How does a small protein grip a surface made of exposed strand backbone, flexible methionines and scattered polar groups? Backbone hydrogen bonds demand alignment, oily side chains need snug cover, and polar groups need partners if they are to give up water. This is the problem posed by a META domain-containing protein from Fusobacterium. The structures and outcomes described here are a computational model's judgments of the interface, and none is a laboratory measurement.

Target sequence: MKKTAILLGMVFFMFGCSSLKSNSGEMKKEESISSLYSKEYTLENSDITINFEKDRLYGFSGVNRYMGNYTVDKDNIKIENLGSTMMLGESQKMEEETKYLKDLSEVNKFIIEGNKLILTDGKVTLKFQNLAER

Starting binder, 72 residues: DSPYRVEVEDLGNGRYRPRAYDDEGNEDPVFFVFFNGEIIPVEVSKEEIKNMSRREIQDLVMERAMEKLEQQ

Here is the predicted structure of the unmutated complex.
Amino acid sequence: MKKTAILLGMVFFMFGCSSLKSNSGEMKKEESISSLYSKEYTLENSDITINFEKDRLYGFSGVNRYMGNYTVDKDNIKIENLGSTMMLGESQKMEEETKYLKDLSEVNKFIIEGNKLILTDGKVTLKFQNLAER
Amino acid sequence: DSPYRVEVEDLGNGRYRPRAYDDEGNEDPVFFVFFNGEIIPVEVSKEEIKNMSRREIQDLVMERAMEKLEQQ
């Protein structure tokens, strides 16, 4: 009936954005993780996505939906507690999904450049783009 | 005691394929979530997902799995 989205609808997005920090001192942010909130980033040449919220991330990993937690210190990021649905899909997509989730769990740095997001561990680099924002 | 039996196939490379079966050996429409080393079965009714896209089903399944984890 409506149990709803109370959990989410009221939880925060309405109150979370009340005037707390937009006062003076708002600056052009360039590498703050919070600039990613409420935007969907798509991995280049793929349909894999990642979305950031304050302490959580989620997306589509090629076959399934996934979620996880993260913490940030400067340009460092640690992604943990990844979970996903376990539906089957096309074999190549499932292989891409497995590689993506493994790589995602191992990244340790993030770089934000305009509408682009880069997650990397120095060996693997995941390049995302927010296609709705140019 | 559960209405289905779950079998899990190890596909290699950290991937698993869980399947649920009824007492007659037919595959049951139960969905699964993997989280922190645990496979969480999620029941949905055919009617509630009848008109959902695959992504909508996955979102529902994830939400219910998280609710089950919070209940313990």

In the starting model, the binder's third strand pairs with the backbone of target S84 and M86. Its second helix lies across target F60, V63 through M67, T85 and M87, while its second strand reaches target M86, L88 and M94. Each round alters the current lead, the best binder so far, and is compared with it.

Round 1 changes F to Y at position 35, in the third strand, where the phenylalanine rests against target N81 and G83. The variant is predicted to bind more tightly and becomes the current lead. Tyrosine touches target N81 and now M67, so its slightly longer reach probably lets it cover more of this patch.

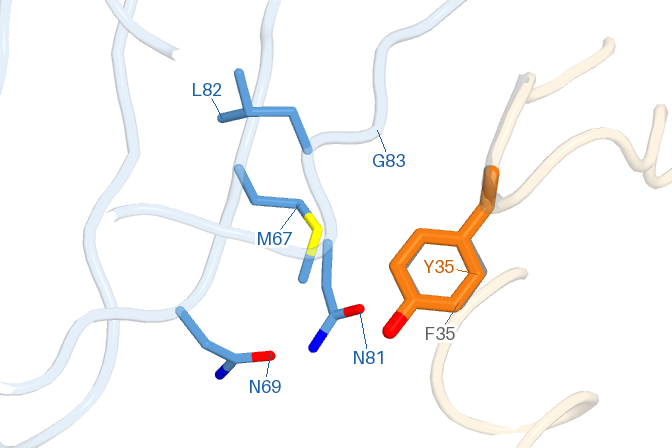
F to Y at position 35 near target M67, N81 and G83, with the old side chain gray, the new one orange and target residues blue. These views use one predicted model apiece and draw its polar contacts as dashes; only those that persist from model to model count as bonds in the text.

Round 2 tries F to Y at position 31, a third-strand residue lying against target M87. Predicted binding is about the same, and the lead keeps phenylalanine. Tyrosine also meets M87, suggesting that the ring does the work and the hydroxyl adds little.

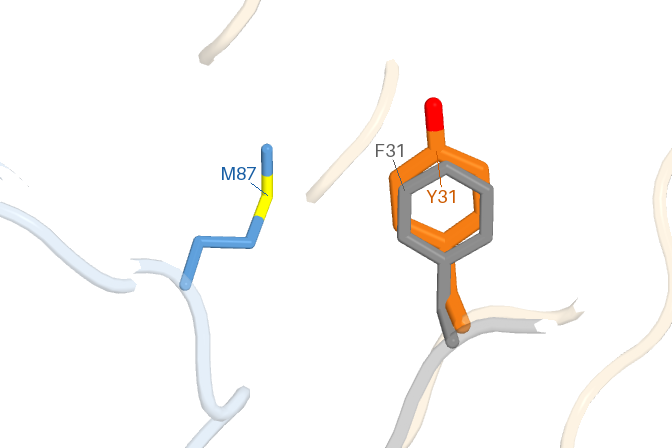
F to Y at position 31, beside target M87.

In round 3, the change is Y to S at position 35, whose ring contacts target M67 and N81. This binder is predicted to bind far more weakly and is dropped. The model cannot place it reliably on the target. Serine keeps a hydroxyl but lacks the ring shared by phenylalanine and tyrosine, which likely supplies the important surface.

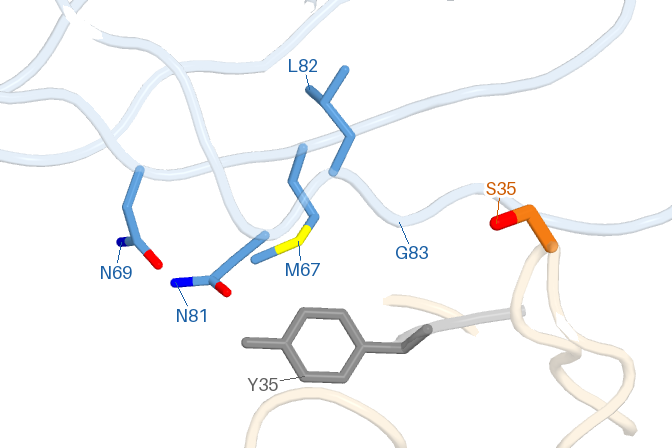
Y to S at position 35, overlaid on the earlier pose near target M67, N81 and G83.

Round 4 makes P to S at position 18, where the second-strand proline touches target M86. Much weaker binding is predicted, so proline stays. Serine makes no lasting contact, and binder R15 loses its hold on target M94 and T98. Proline may both cover the methionine and keep this strand suitably shaped.

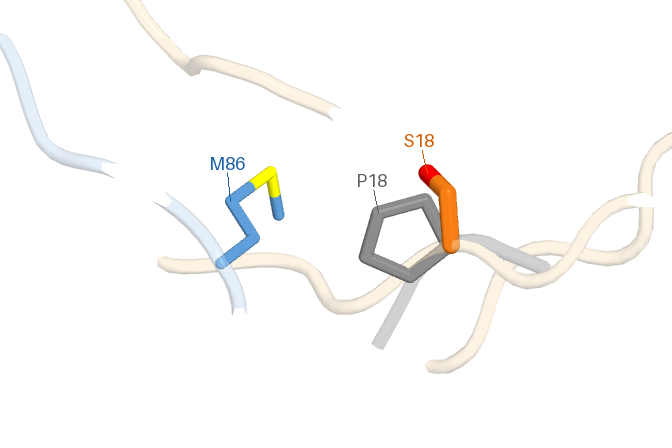
P to S at position 18 near target M86, with the old binder overlaid on the new pose.

Round 5 combines R to T at position 15, R to H at position 17, R to K at position 54 and Q to V at position 58. On the second strand, R15 touches target M94, forms a salt bridge with E97 and hydrogen-bonds to T98, while R17 meets target L88. On the second helix, R54 lies on target M87 and hydrogen-bonds to the L88 backbone. Q58 hydrogen-bonds to the backbone of target V63 and touches N64, R65, T85 and M87.

The combination is predicted to bind far more weakly and is set aside. T15 and H17 disengage, K54 only grazes target M87 and L88, and V58 retains just target R65 and M87. Binder V33 and M62 gain contacts with target S84 and T85, respectively. The lost polar interactions may explain the decline, but no single change can be blamed.

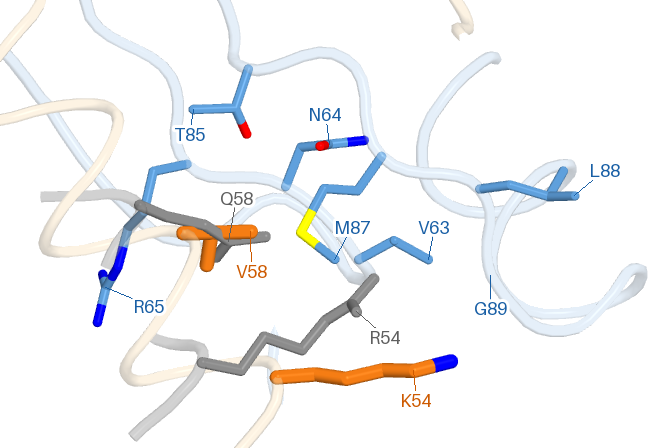
Q to V at position 58 and R to K at position 54, near target V63, R65, M87 and L88.

Round 6 tests F to I at position 32, a third-strand residue that meets target M86 through both its side chain and backbone hydrogen bonding. The model predicts weaker binding, and the change is not kept. Isoleucine preserves both interactions, and binder N36 gains a backbone bond to target L82. However, binder R15, R17 and P18 lose contacts with target E97, L88 and M86, respectively, so the aromatic ring may help position the second strand.

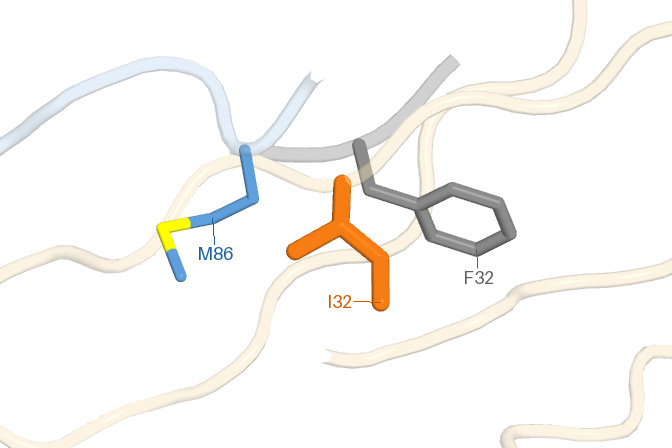
F to I at position 32, beside target M86.

Round 7 changes I to A at position 39, in the fourth strand, another residue touching target M86. Predicted binding weakens greatly, leaving the lead as it is. No dependable docked arrangement emerges. Alanine is probably too small to fill the space beside the methionine.

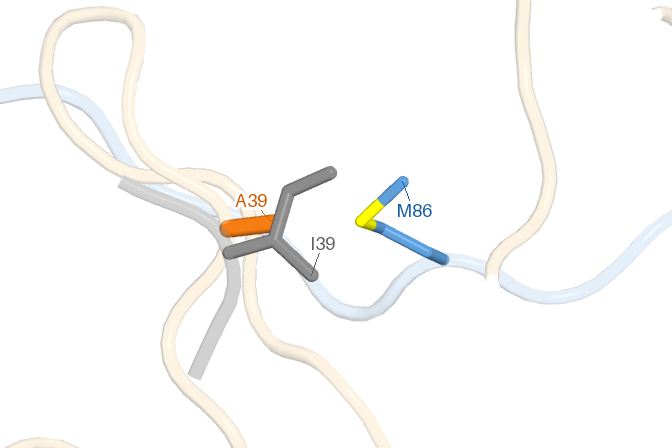
I to A at position 39, near target M86.

Round 8 takes the same isoleucine against target M86 and makes I to Y at position 39. This variant is also predicted to bind far more weakly and is discarded. Its placement is again uncertain. Since both smaller and larger replacements fare badly, the position seems to need a closely fitting, medium-sized hydrophobic group.

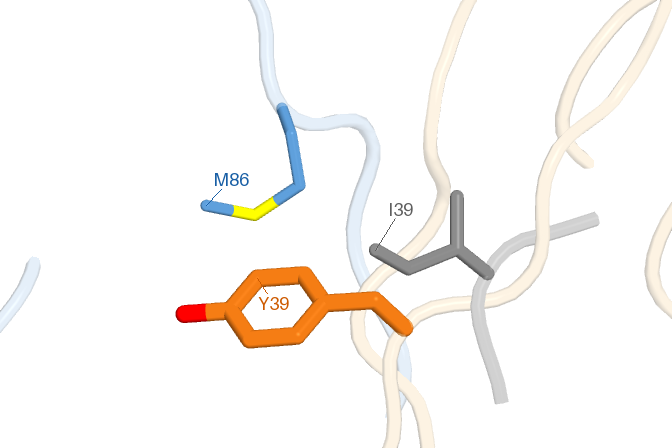
I to Y at position 39, near target M86.

In round 9, R to F at position 54 replaces the helix residue that covers target M87 and hydrogen-bonds to the L88 backbone. The prediction is for much weaker binding, so arginine remains. The model finds no convincing complex. A ring can lie against methionine, but it cannot donate arginine's hydrogen bond, which may be the missing piece.

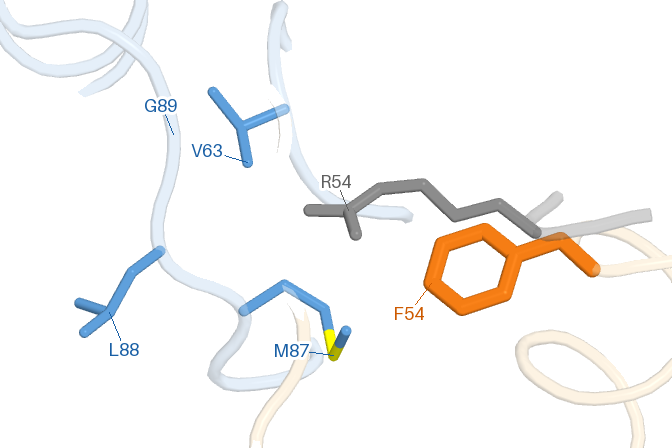
R to F at position 54, near target M87, L88 and G89.

Round 10 changes D to L at position 28, a loop residue with no regular contact with the target. The variant is predicted to bind more tightly and takes over as the current lead. Leucine does not engage the target either, so the contacts do not explain the gain. An effect on the binder's own loop or charge is possible.

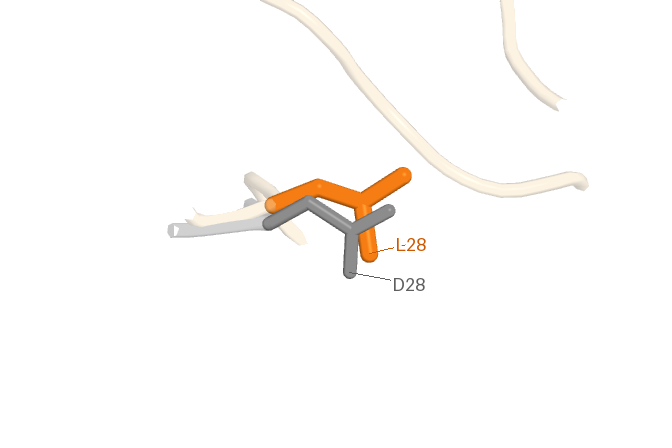
D to L at position 28, with no target residue close enough to draw.

Round 11 tries Q to W at position 58, where the helix glutamine hydrogen-bonds to the target V63 backbone and touches N64, R65 and M87. Binding is predicted to be far weaker, and the change is rejected. The binder has no trustworthy placement. Tryptophan is probably too bulky here and poorly shaped to reproduce glutamine's hydrogen bond.

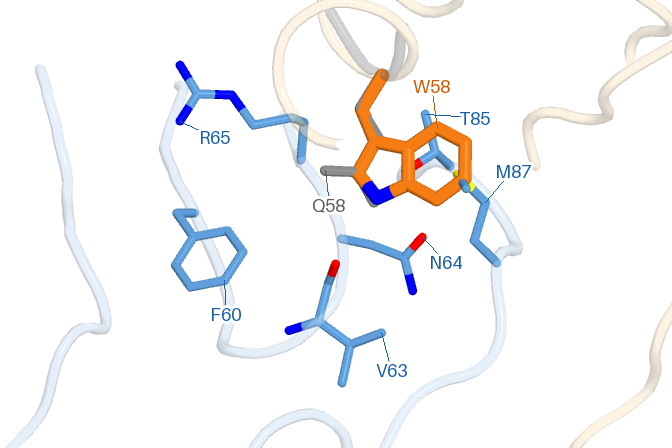
Q to W at position 58, overlaid on the earlier pose near target V63, N64, R65 and M87.

Round 12 repeats F to Y at position 31, the ring against target M87, in the lead that now carries L28. Again the predicted binding is essentially unchanged, and phenylalanine stays. Tyrosine keeps the M87 contact, so either ring appears adequate.

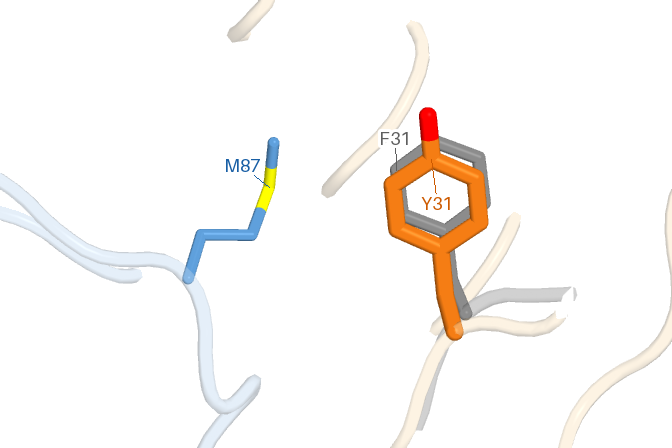
F to Y at position 31, shown with target M87.

Round 13 makes Q to I at position 58, replacing the glutamine bonded to the target V63 backbone and nestled against N64, R65 and M87. This design is predicted to bind more weakly and is not carried forward. Isoleucine keeps those neighbours and adds target F60, but loses the hydrogen bond. Binder Y35 and N36 also slip from target G83 and N81. Taken with the valine and tryptophan variants, this suggests that hydrophobic contact cannot replace a well-placed amide.

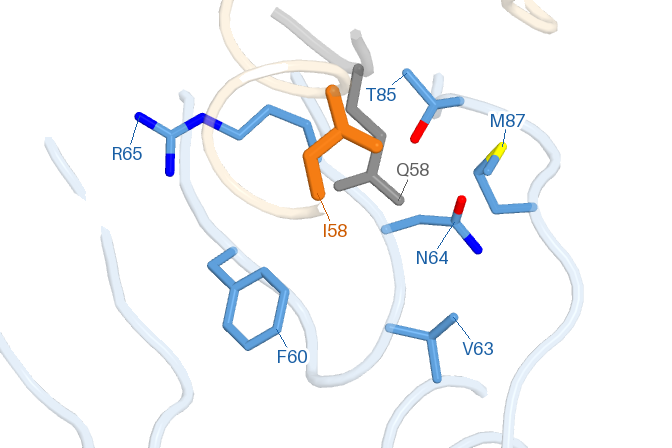
Q to I at position 58, among target F60, V63, N64, R65 and M87.

Round 14 combines D to S at position 1, F to Y at position 31, F to K at position 34 and E to I at position 38. D1, at the chain's start, and E38, in the fourth strand, have no lasting target contacts. F31 touches target M87, while third-strand F34 pairs with the target S84 backbone and touches M86.

Tighter binding is predicted, and all four changes enter the current lead. S1 and I38 stay off the target, Y31 and K34 preserve their predecessors' contacts, and binder I57 now touches target M87. Backbone pairing does not require a particular side chain, and lysine's hydrocarbon stem can plausibly cover methionine. The gain cannot be assigned to one change, though Y31 alone made little difference earlier.

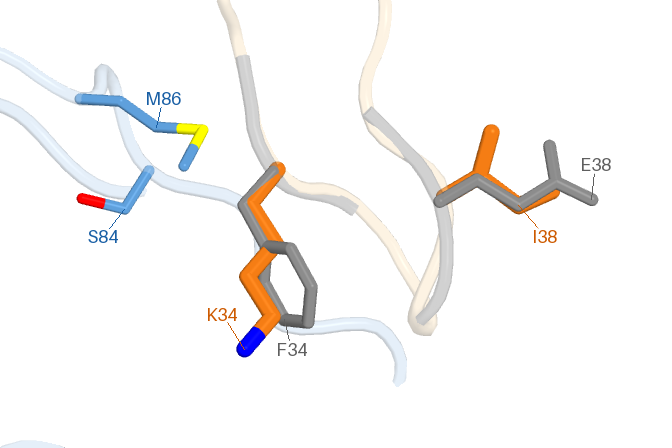
F to K at position 34 and E to I at position 38, with target S84 and M86 and the old binder overlaid on the new pose.

Round 15 changes R to W at position 15, where the second-strand arginine touches target M94. The variant is predicted to bind about as tightly as the lead, which keeps arginine. Tryptophan contacts target M94 and also E95, suggesting that either large side chain can serve against this helix.

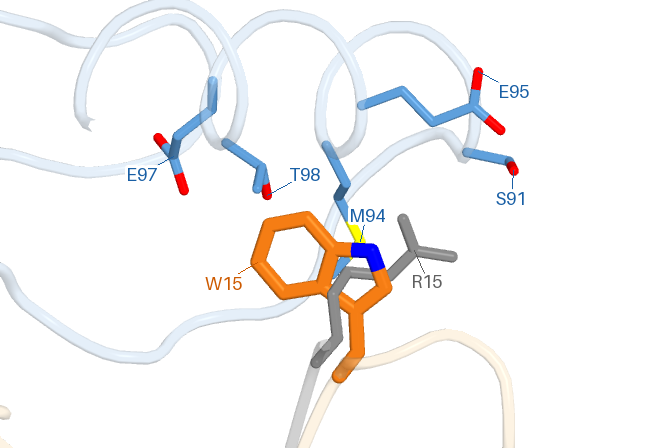
R to W at position 15, near target M94, E95, E97 and T98.

Round 16 tests R to K at position 17, the second-strand residue against target L88. Predicted binding is weaker, so arginine is retained. Lysine still touches L88, but binder Y35 loses target M67 while binder M62 gains target G83. A small shift of the whole interface may be responsible, as the local contact offers no explanation.

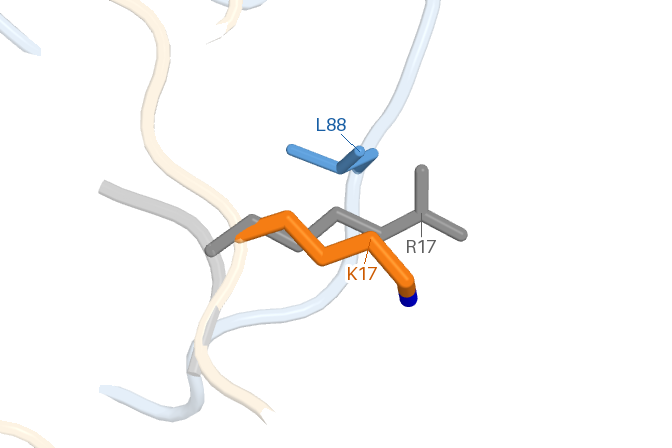
R to K at position 17, beside target L88.

Round 17 changes V to L at position 61, a second-helix residue resting on target T85. The result is predicted to bind much more weakly, and valine stays. Leucine still meets T85 and binder N36 gains a backbone bond to target L82, but binder M62 loses target Y66. The longer side chain may nudge the helix out of its seat.

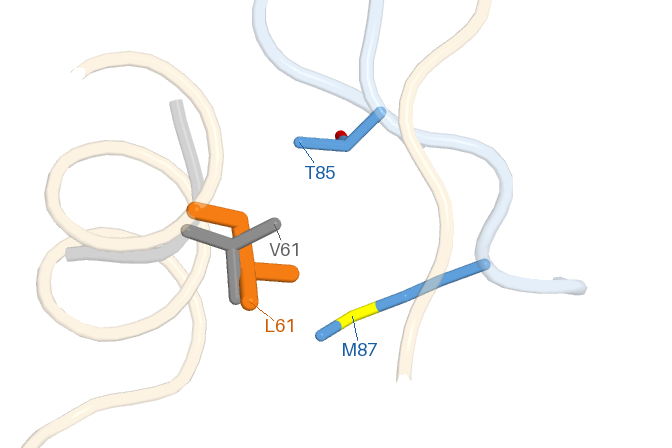
V to L at position 61, near target T85 and M87.

The best design overall is the lead from round 14, which differs from the start by S1, L28, Y31, K34, Y35 and I38. It is predicted to bind far more tightly than the starting binder, with a confidently modelled interface.

Final sequence: SSPYRVEVEDLGNGRYRPRAYDDEGNELPVYFVKYNGIIIPVEVSKEEIKNMSRREIQDLVMERAMEKLEQQ

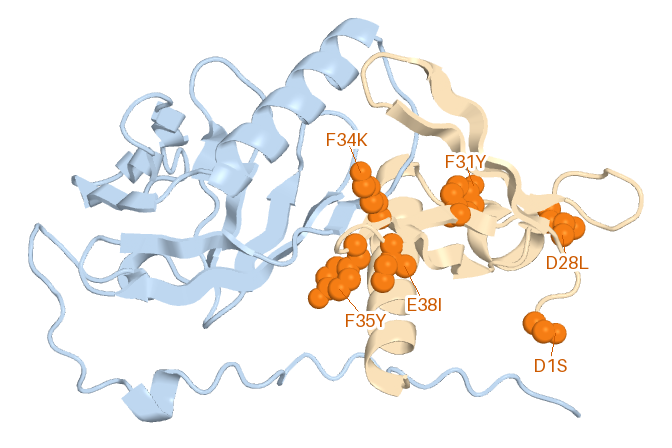
The final complex, with the target pale blue, the binder pale orange and side chains that differ from the start as orange spheres.

For this target, the predictions favor a strand that pairs with target S84 and M86 through binder positions 34 and 32, surrounded by closely fitted side chains. Around target M86, they favor proline at 18, phenylalanine at 32 and isoleucine at 39, while 34 accommodates phenylalanine or lysine. Position 35 wants an aromatic ring, preferably tyrosine, against target M67 and N81. Either phenylalanine or tyrosine at 31 suits target M87.

On the binder's helix, the predictions favor arginine at 54 and glutamine at 58, which hydrogen-bond to the backbone of target L88 and V63, and a compact valine at 61 against target T85. Binder D59 pairs with target R65, and M62 and M66 cover target M67, though these positions were not varied. Arginine is preferred at 17, while 15 accepts arginine or tryptophan. The changes to avoid are small replacements at 35 or 39, extra bulk at 39, 58 or 61, and hydrophobic substitutes for the side chains that hydrogen-bond to the target's backbone.